Antibody Fv recognition of a DoxX family protein

The target is a DoxX family protein from Actinomycetes: MSSHTAFPTDKISIAGTGLAIVGASHFVAPQAFAPITSPLFPDNTRAWTLRNGGAETAIGMALTDRRTRPIGWFGLAAYLGFLGFRALQAQR

The starting Fv, numbered sequentially along each chain: VH: QVQLQESGPGLVEPSGTLSLTCAVSGGSISRGAPWTWVRQTPGTGLEWIGEIRYTGKTNYNPSLKSRVTISVDKSKNQFSLKLSSVIAADTAAYYCARFPNSTQSFDYWGQGTLVTVSS VL: DIQMTQSPSSLSASVGDRVSITCRASQNIYTFFNWYQQKPGKAPKLLINAASTLQSGVPSRVSGSGSGTDFTLTISSLQSEDFATYYCQQVGDTPFTFGQGTKVEIK

Computed backbone of the complex, before any changes:
Amino acid sequence: MSSHTAFPTDKISIAGTGLAIVGASHFVAPQAFAPITSPLFPDNTRAWTLRNGGAETAIGMALTDRRTRPIGWFGLAAYLGFLGFRALQAQR
Amino acid sequence: QVQLQESGPGLVEPSGTLSLTCAVSGGSISRGAPWTWVRQTPGTGLEWIGEIRYTGKTNYNPSLKSRVTISVDKSKNQFSLKLSSVIAADTAAYYCARFPNSTQSFDYWGQGTLVTVSS
Amino acid sequence: DIQMTQSPSSLSASVGDRVSITCRASQNIYTFFNWYQQKPGKAPKLLINAASTLQSGVPSRVSGSGSGTDFTLTISSLQSEDFATYYCQQVGDTPFTFGQGTKVEIK
Repeated sequence: MSSHTAFPTDKISIAGTGLAIVGASHFVAPQAFAPITSPLFPDNTRAWTLRNGGAETAIGMALTDRRTRPIGWFGLAAYLGFLGFRALQAQR
Repeated sequence: QVQLQESGPGLVEPSGTLSLTCAVSGGSISRGAPWTWVRQTPGTGLEWIGEIRYTGKTNYNPSLKSRVTISVDKSKNQFSLKLSSVIAADTAAYYCARFPNSTQSFDYWGQGTLVTVSS
Repeated sequence: DIQMTQSPSSLSASVGDRVSITCRASQNIYTFFNWYQQKPGKAPKLLINAASTLQSGVPSRVSGSGSGTDFTLTISSLQSEDFATYYCQQVGDTPFTFGQGTKVEIK
């Protein structure tokens, strides 16, 4: 429940929480992420599913807290860049 | 329904090259599923040989990597297996199969073809 | 490579029996695990993916359970069409590997 007043929610904190939930979901239902993971990571798909889940969880948590948010943004940019690089390699 | 059918010589001489083709019908070789070769012997059971994606990218079982080549011909909707320097232990039933990314399982298999390595 | 140890190697059973087949992975594979059925002269047929998800057309008497390293296929009331060889498979890491099979025979 909100405190004494209903404040507008922090949109970045909501997005960070969502990403952390998606990340943690990799450890519960890894097969649901197989369509995304296998094309970019055909070798060691299990390990990369878990690594990506861990990274997304950590990044999402970092984005949720304003104190750690700069680290979260840097982590997100690095993660997306890495995935983009893997996607370019998969097309070659 | 997607159907796969293996073809190729059933007898190969030792040190020769095993060459098989898998024809795909009822669907196309496209993104979303690697296409795979698996073999089976009574002694070693089912063994994953390797896979190829529609882009031509391959991934091979390390135990066979030095001798195996998988290729794809999208215009013929076929993919193929070549295994060089064959020995008696390569005698097996060879299957082609589809491995959808969404299920991470072999949902469609060919009927299989026996290849015997014998002089 | 991830080794899959399947047991028993064979079993004899009668129609109506409950049978269970187990498979153990040499390392944690979460639910990256499938079951196949194979009848003589035919290719393997997928029964279960993701350890427990039944494929379309597979009767409800067939079920799968487990995660991590220990997996079980159960047929609650064996029918004449269930006499076959069953294989487990891991798909978390290449090379994908299979168990050696369990032959289910008529007693």

All structures and binding effects described here are computed predictions, not measurements.

Trial 1. The starting Fv is the first template, the best design so far, and receives VH T55F, VH N101S, VL T31V and VL A50R. VH N101 hydrogen-bonds to target S38 and rests on P39, while VH T55 grazes target A90. VL A50 lies against target Q31, which VL T31 just reaches. The combination is predicted to be deleterious. No reliable binding mode emerges; arginine may crowd target Q31, but its effect cannot be separated from the others.

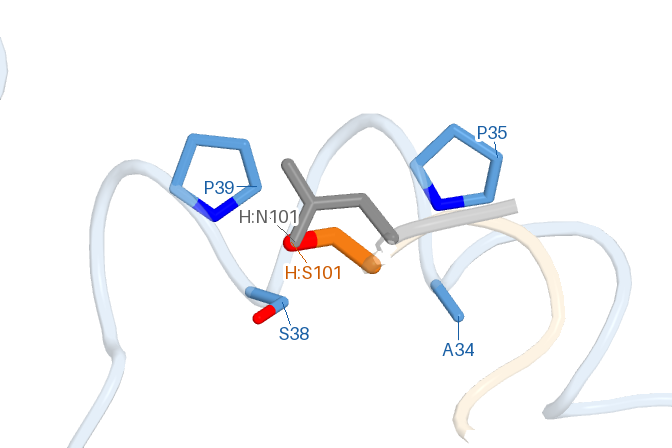
VH N101S is overlaid on the template pose, with the old side chain gray, the new one orange, and target A34, P35, S38 and P39 blue. Only one of the repeated predictions is pictured each time, with dashes for its possible hydrogen bonds; the discussion ignores those that don't recur across predictions.

Trial 2. VH K57I is combined with VL T31A and F32Q. VH K57 has no persistent contact and VL T31 skims target Q31, whereas the ring of VL F32 sits against target P30 and R46. The calculation strongly disfavors the variant and cannot place it with confidence. Glutamine may be a poor substitute for an aromatic face, which suits both proline and arginine.

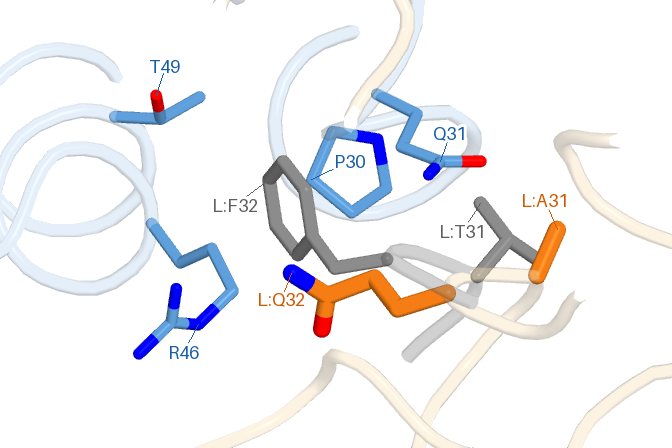
VL F32Q and T31A are shown with target P30, Q31, R46 and T49.

Trial 3. The single mutation VH Q104D shortens a CDR-H3 side chain that contacts target A34 and gives it a negative charge. It is predicted to be severely damaging, and the pose becomes uncertain. One explanation is that aspartate brings its charge into the interface, shedding water without reaching a compensating partner.

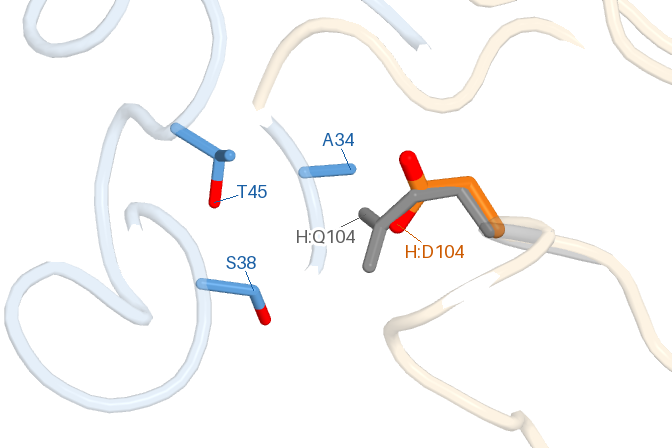
VH Q104D is overlaid on the template pose beside target A34, S38 and T45.

Trial 4. VL takes F32W, G92K and T94N. VL F32 contacts target P30 and R46, VL G92 makes backbone-to-backbone hydrogen bonds with target T45 and R46, and VL T94 brushes target P42 to N44. The set is disfavored by the calculation, with no dependable pose. Lysine is a plausible cause, since it adds bulk and positive charge close to target R46.

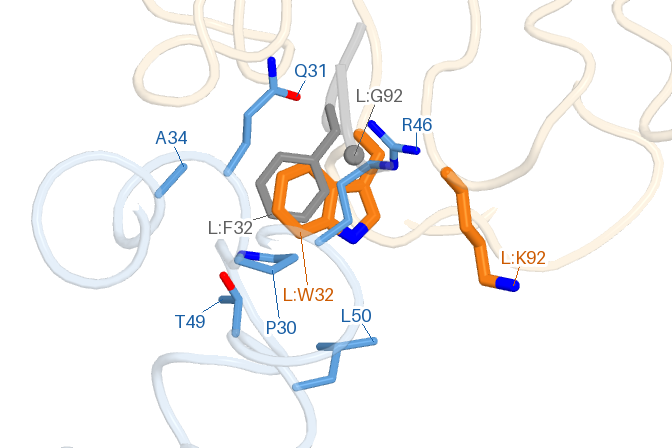
VL F32W and G92K appear with target residues including P30, Q31 and R46.

Trial 5. VH N101Y replaces the amide that hydrogen-bonds to target S38 and touches P39. The mutation is predicted to be neutral and is not kept. Tyrosine lies against both residues without that bond, while VL T94 gains hydrogen bonds to the backbone of target D43. Gains and losses may cancel, and the bond to target S38 appears replaceable.

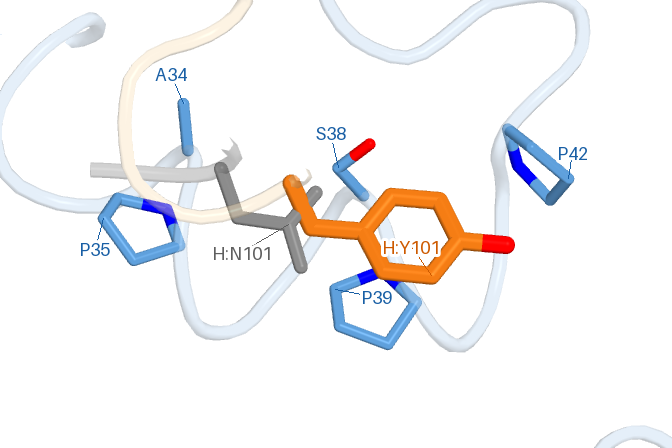
VH N101Y is shown near target P35, S38, P39 and P42.

Trial 6. VH Q104D is joined by VL T31S, G92Y and T94N. VH Q104 contacts target A34, and VL G92 bonds to the backbone of target T45 and R46. VL T31 and T94 lightly touch target Q31 and P42 to N44, respectively. The result is predicted to be strongly deleterious, and no clear pose is found. The aspartate could be sufficient cause, as in trial 3, so the cost of the bulky tyrosine is unknown.

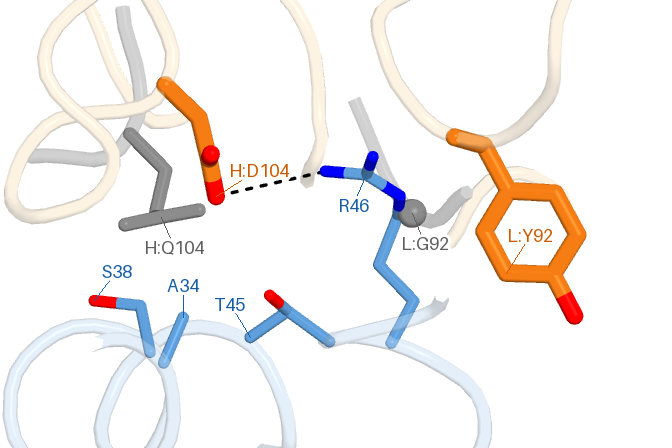
VH Q104D and VL G92Y are drawn with target A34, S38, T45 and R46.

Trial 7. VH Q104E and S105T accompany VL F32W. In the template, still the starting Fv, VH Q104 meets target A34, VH S105 has no stable contact, and VL F32 meets target P30 and R46. The combination is predicted to be beneficial and becomes the template.
VH E104 forms a salt bridge with target R46 and contacts Q31 and A34, its backbone bonding to Q31, which VH T105 also grazes. VL W32 spreads over target P30, Q31, R46, T49 and L50. The pose shifts: VH R53 pairs with target D43, and VH R31 and N101 bond to the target backbone at R92 and P42, respectively. Hydrogen bonds from VH N59 to target D43 and from VL Q27 and N28 to target R46 disappear. Glutamate, a methylene longer than aspartate, probably reaches the arginine more easily, and the indole covers more surface, but neither contribution is isolated.

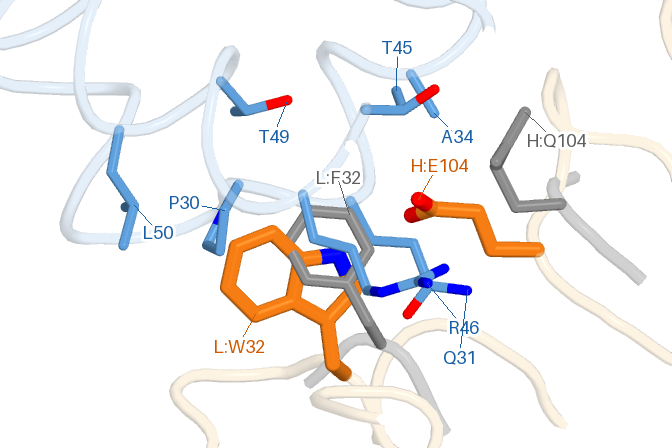
VL F32W and VH Q104E are shown with target P30, Q31, A34, R46, T49 and L50.

Trial 8. VL V91I enlarges a CDR-L3 residue whose backbone hydrogen-bonds to target R46. The calculation favors the mutation, and it is carried forward. That bond persists, and VL T31 now bonds to target Q31 through both backbone and side chain. The backbones of VH T103 and E104 lose their bonds to target Q31, and VH R31 releases target R92. The added methyl group seems to act indirectly, perhaps by adjusting how neighboring loops sit.

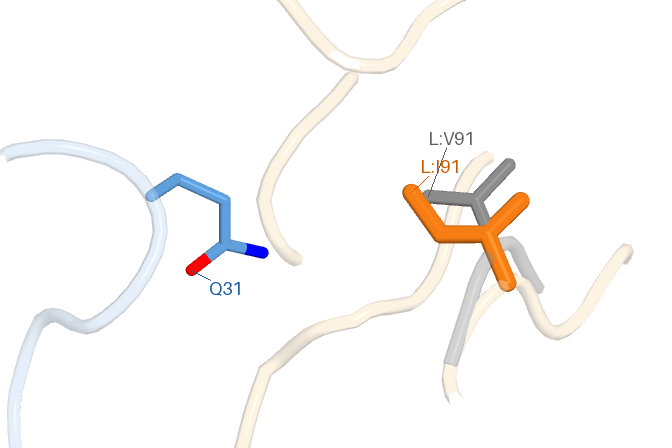
VL V91I is drawn with target Q31.

Trial 9. VH S30D and P100S are made together with VL F33L and G92A. Neither VH residue holds a steady contact, and VL F33 and G92 only skim target Q31 and R46, respectively. The set is predicted to be advantageous and enters the template. The contacts are essentially unchanged and do not explain the gain. Alanine is at least accommodated at VL 92 in this pose.

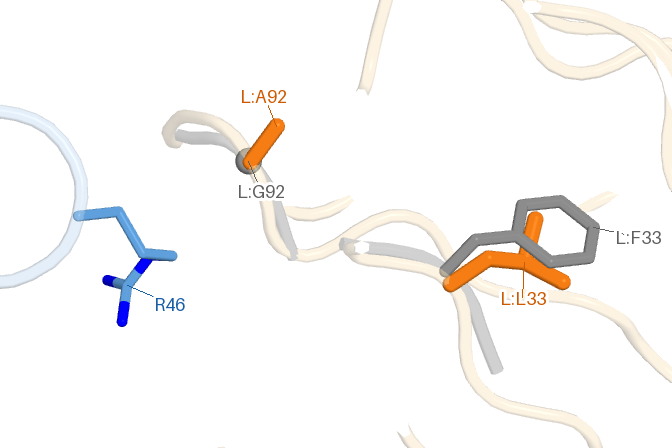
VL F33L and G92A appear with target R46.

Trial 10. The mutations are VH R31S, R53K and N101F, with VL Y30R. VH R53 and N101 hydrogen-bond to the backbone of target P42, and VH R53 also forms a salt bridge with target D43. VL Y30 rests on target F27 and L50, while VH R31 is unengaged. The variant is predicted to be highly damaging and has no well-defined pose. Placing a charge against nonpolar target F27 and L50 may contribute, as may disturbing the bonds to P42.

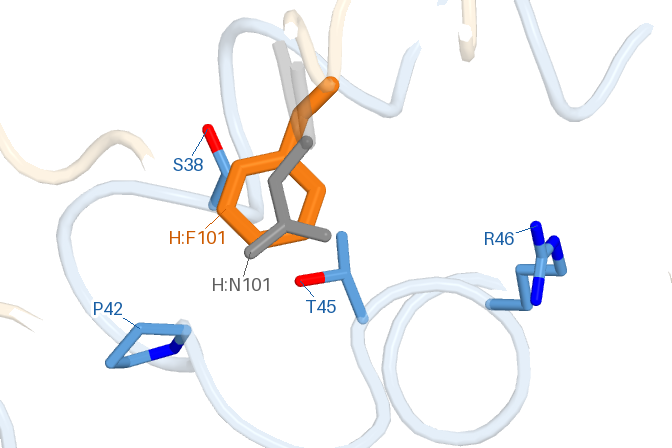
VH N101F is shown with target S38, P42, T45 and R46.

Trial 11. VH R53K, S102T and E104Y are combined with VL Y30F. VH R53 and E104 form salt bridges with target D43 and R46, respectively. VH S102 brushes target A34, P35 and S38, and VL Y30 covers target F27 and L50. The calculation strongly disfavors this set and leaves its placement unresolved. Tyrosine cannot supply the negative charge that pairs with target R46, a likely though unseparated cost.

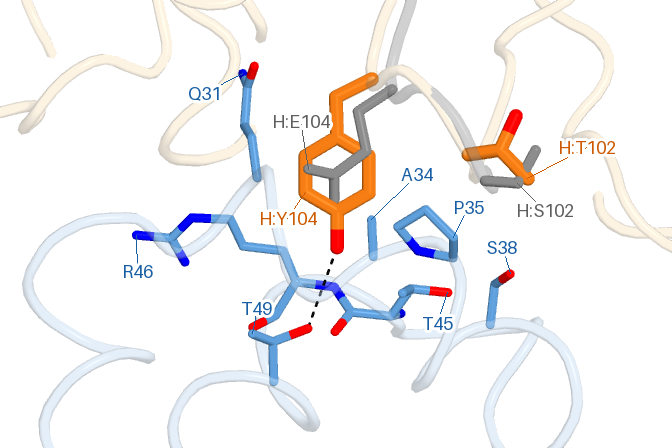
VH E104Y and S102T are drawn with target residues including A34, P35, S38 and R46.

Trial 12. VH F99L accompanies VL Y30W and L33Y. VH F99 lies against target R46 and VL Y30 against target F27 and L50, while VL L33 just reaches target Q31. The predicted effect is strongly deleterious. Without a trustworthy pose the cause is open: larger rings may distort CDR-L1, or leucine may support target R46 less well than phenylalanine.

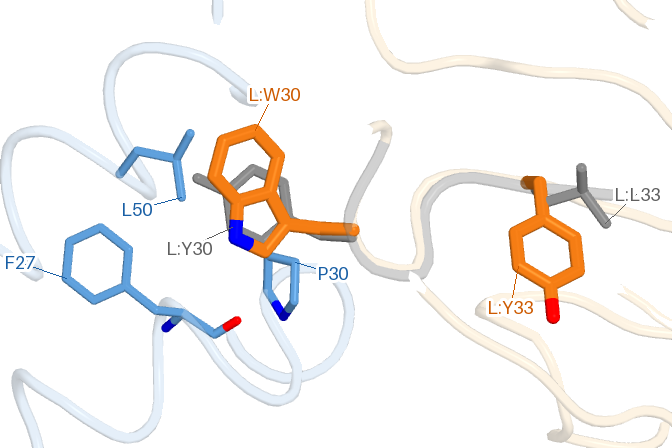
VL Y30W and L33Y appear with target F27, P30 and L50.

Trial 13. VH S102G and E104D are paired with VL A50S and I91F. VH S102 grazes target A34, P35 and S38, and VL A50 contacts target Q31. Target R46 is held by the carboxylate of VH E104 and the backbone of VL I91. These mutations are predicted to be severely damaging, and no convincing complex results. Aspartate may again be too short, although a more flexible CDR-H3 or crowding at VL 91 could also matter.

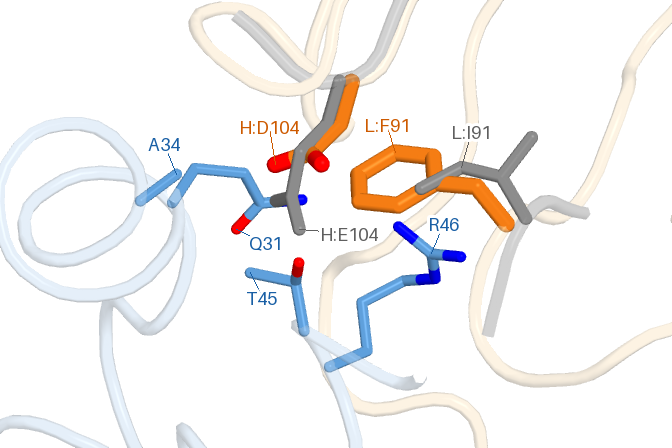
VH E104D and VL I91F are overlaid on the template pose with target Q31, A34, T45 and R46.

Trial 14. VH R31I, R53W and F99W come with VL T31N. VH R31 has no lasting contact, VH R53 engages target P42 and D43, VH F99 abuts target R46, and VL T31 bonds to target Q31. The variant is heavily disfavored by the calculation. VH I31 stays unengaged, VH W53 touches target P42 and D43 without polar bonds, and VH W99 scarcely reaches target R46. VL N31 contacts target A29 and bonds to the Q31 backbone. VH K57 loses a salt bridge to target D43, VH E104 its packing against target R46, and VL W32 its contact with target T49. The penalty probably reflects this widespread loosening.

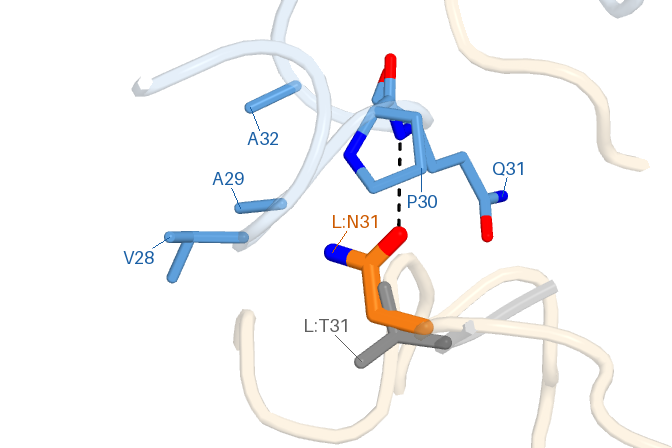
VL T31N is shown beside target V28 through A32.

Trial 15. VL Y30L alone exchanges the ring lying on target F27 and L50 for a branched aliphatic group. It is predicted to be deleterious. Leucine retains target L50 but contacts P30 in place of F27, and VL W32 loses target T49. Hydrophobicity alone seems insufficient; the reach and flat shape of tyrosine probably fit this patch better.

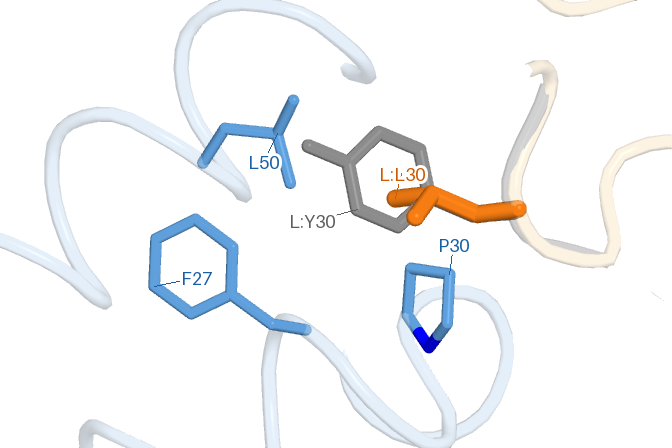
VL Y30L is drawn with target F27, P30 and L50.

Trial 16. VH N101Q is combined with two reversions, VH E104Q and VL W32F. VH N101 bonds to the backbone of target P42, VH E104 pairs with target R46, and VL W32 spans target P30, Q31, R46, T49 and L50. The change is predicted to be strongly damaging. VH Q101 preserves its bond, but VH Q104 touches target Q31 and R46 without a salt bridge, and VL F32 falls short of target T49. This suggests that the charge, the larger ring or both matter.

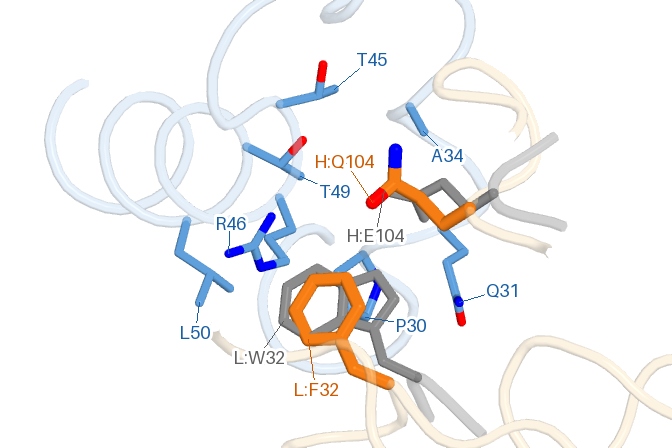
VL W32F and VH E104Q appear with target residues including P30, Q31, R46 and T49.

Trial 17. VH P34K, VH R53S and VL T94D are made on the template from trial 9. Only VH R53 has steady contacts: it lies against target P42, bonds to its backbone and pairs with target D43. The calculation favors the set, which is retained. VH K34 takes over the bond to target P42, VH S53 disengages, and VL D94 lightly touches target R46. VH S102 settles against target P35, while VH K57 loses its salt bridge to target D43. Those salt bridges to D43 thus appear dispensable, perhaps offset by the new lysine or by added negative charge near target R46.

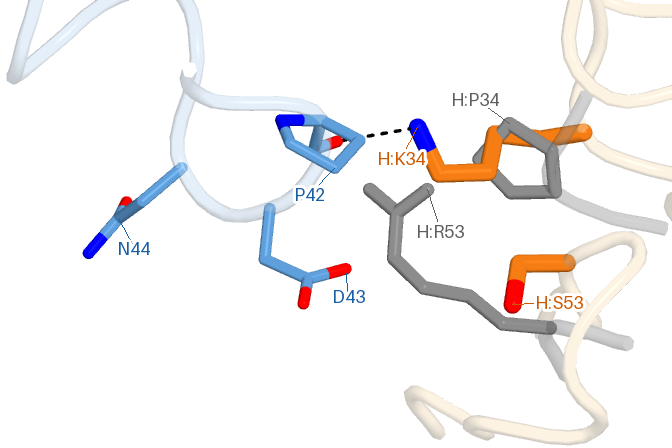
VH R53S and P34K are shown with target P42, D43 and N44.

The best design overall comes from trial 17 and is predicted to bind far better than the starting Fv: VH: QVQLQESGPGLVEPSGTLSLTCAVSGGSIDRGAKWTWVRQTPGTGLEWIGEISYTGKTNYNPSLKSRVTISVDKSKNQFSLKLSSVIAADTAAYYCARFSNSTETFDYWGQGTLVTVSS VL: DIQMTQSPSSLSASVGDRVSITCRASQNIYTWLNWYQQKPGKAPKLLINAASTLQSGVPSRVSGSGSGTDFTLTISSLQSEDFATYYCQQIADDPFTFGQGTKVEIK

It carries VH S30D, P34K, R53S, P100S, Q104E and S105T, with VL F32W, F33L, V91I, G92A and T94D.

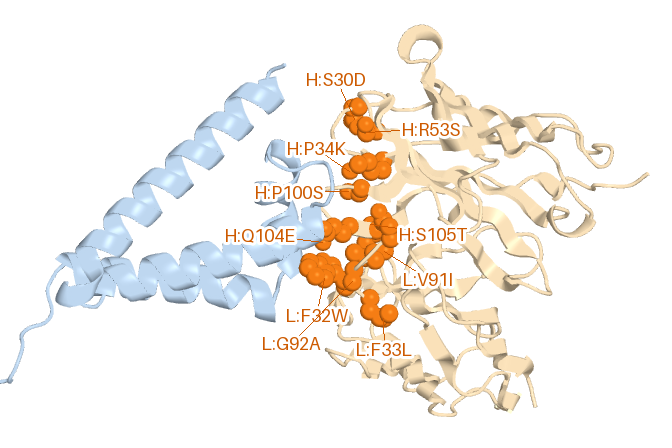
The final complex has the target in pale blue, the Fv in pale orange, and side chains that differ from the start as orange spheres.

The predictions favor a binder that surrounds target R46, with glutamate at VH 104 for a salt bridge, aromatic surfaces from VL W32 and F96, and a backbone hydrogen bond from VL 91, where isoleucine is preferred to valine. VL W32 also covers the neighboring helical surface, and tyrosine at VL 30 extends that cover to target F27. The small VL T31 and A50 meet target Q31. On the VH side, K34 donates a hydrogen bond to the backbone of target P42, S102 rests against target P35, and K57 contacts target D43.

The clearest things to avoid, each disfavored on its own, are aspartate at VH 104 and leucine at VL 30. Combined mutations argue more tentatively against removing the charge at VH 104, shrinking the ring at VL 32, replacing VH F99, or putting large side chains at VL 50 and 92.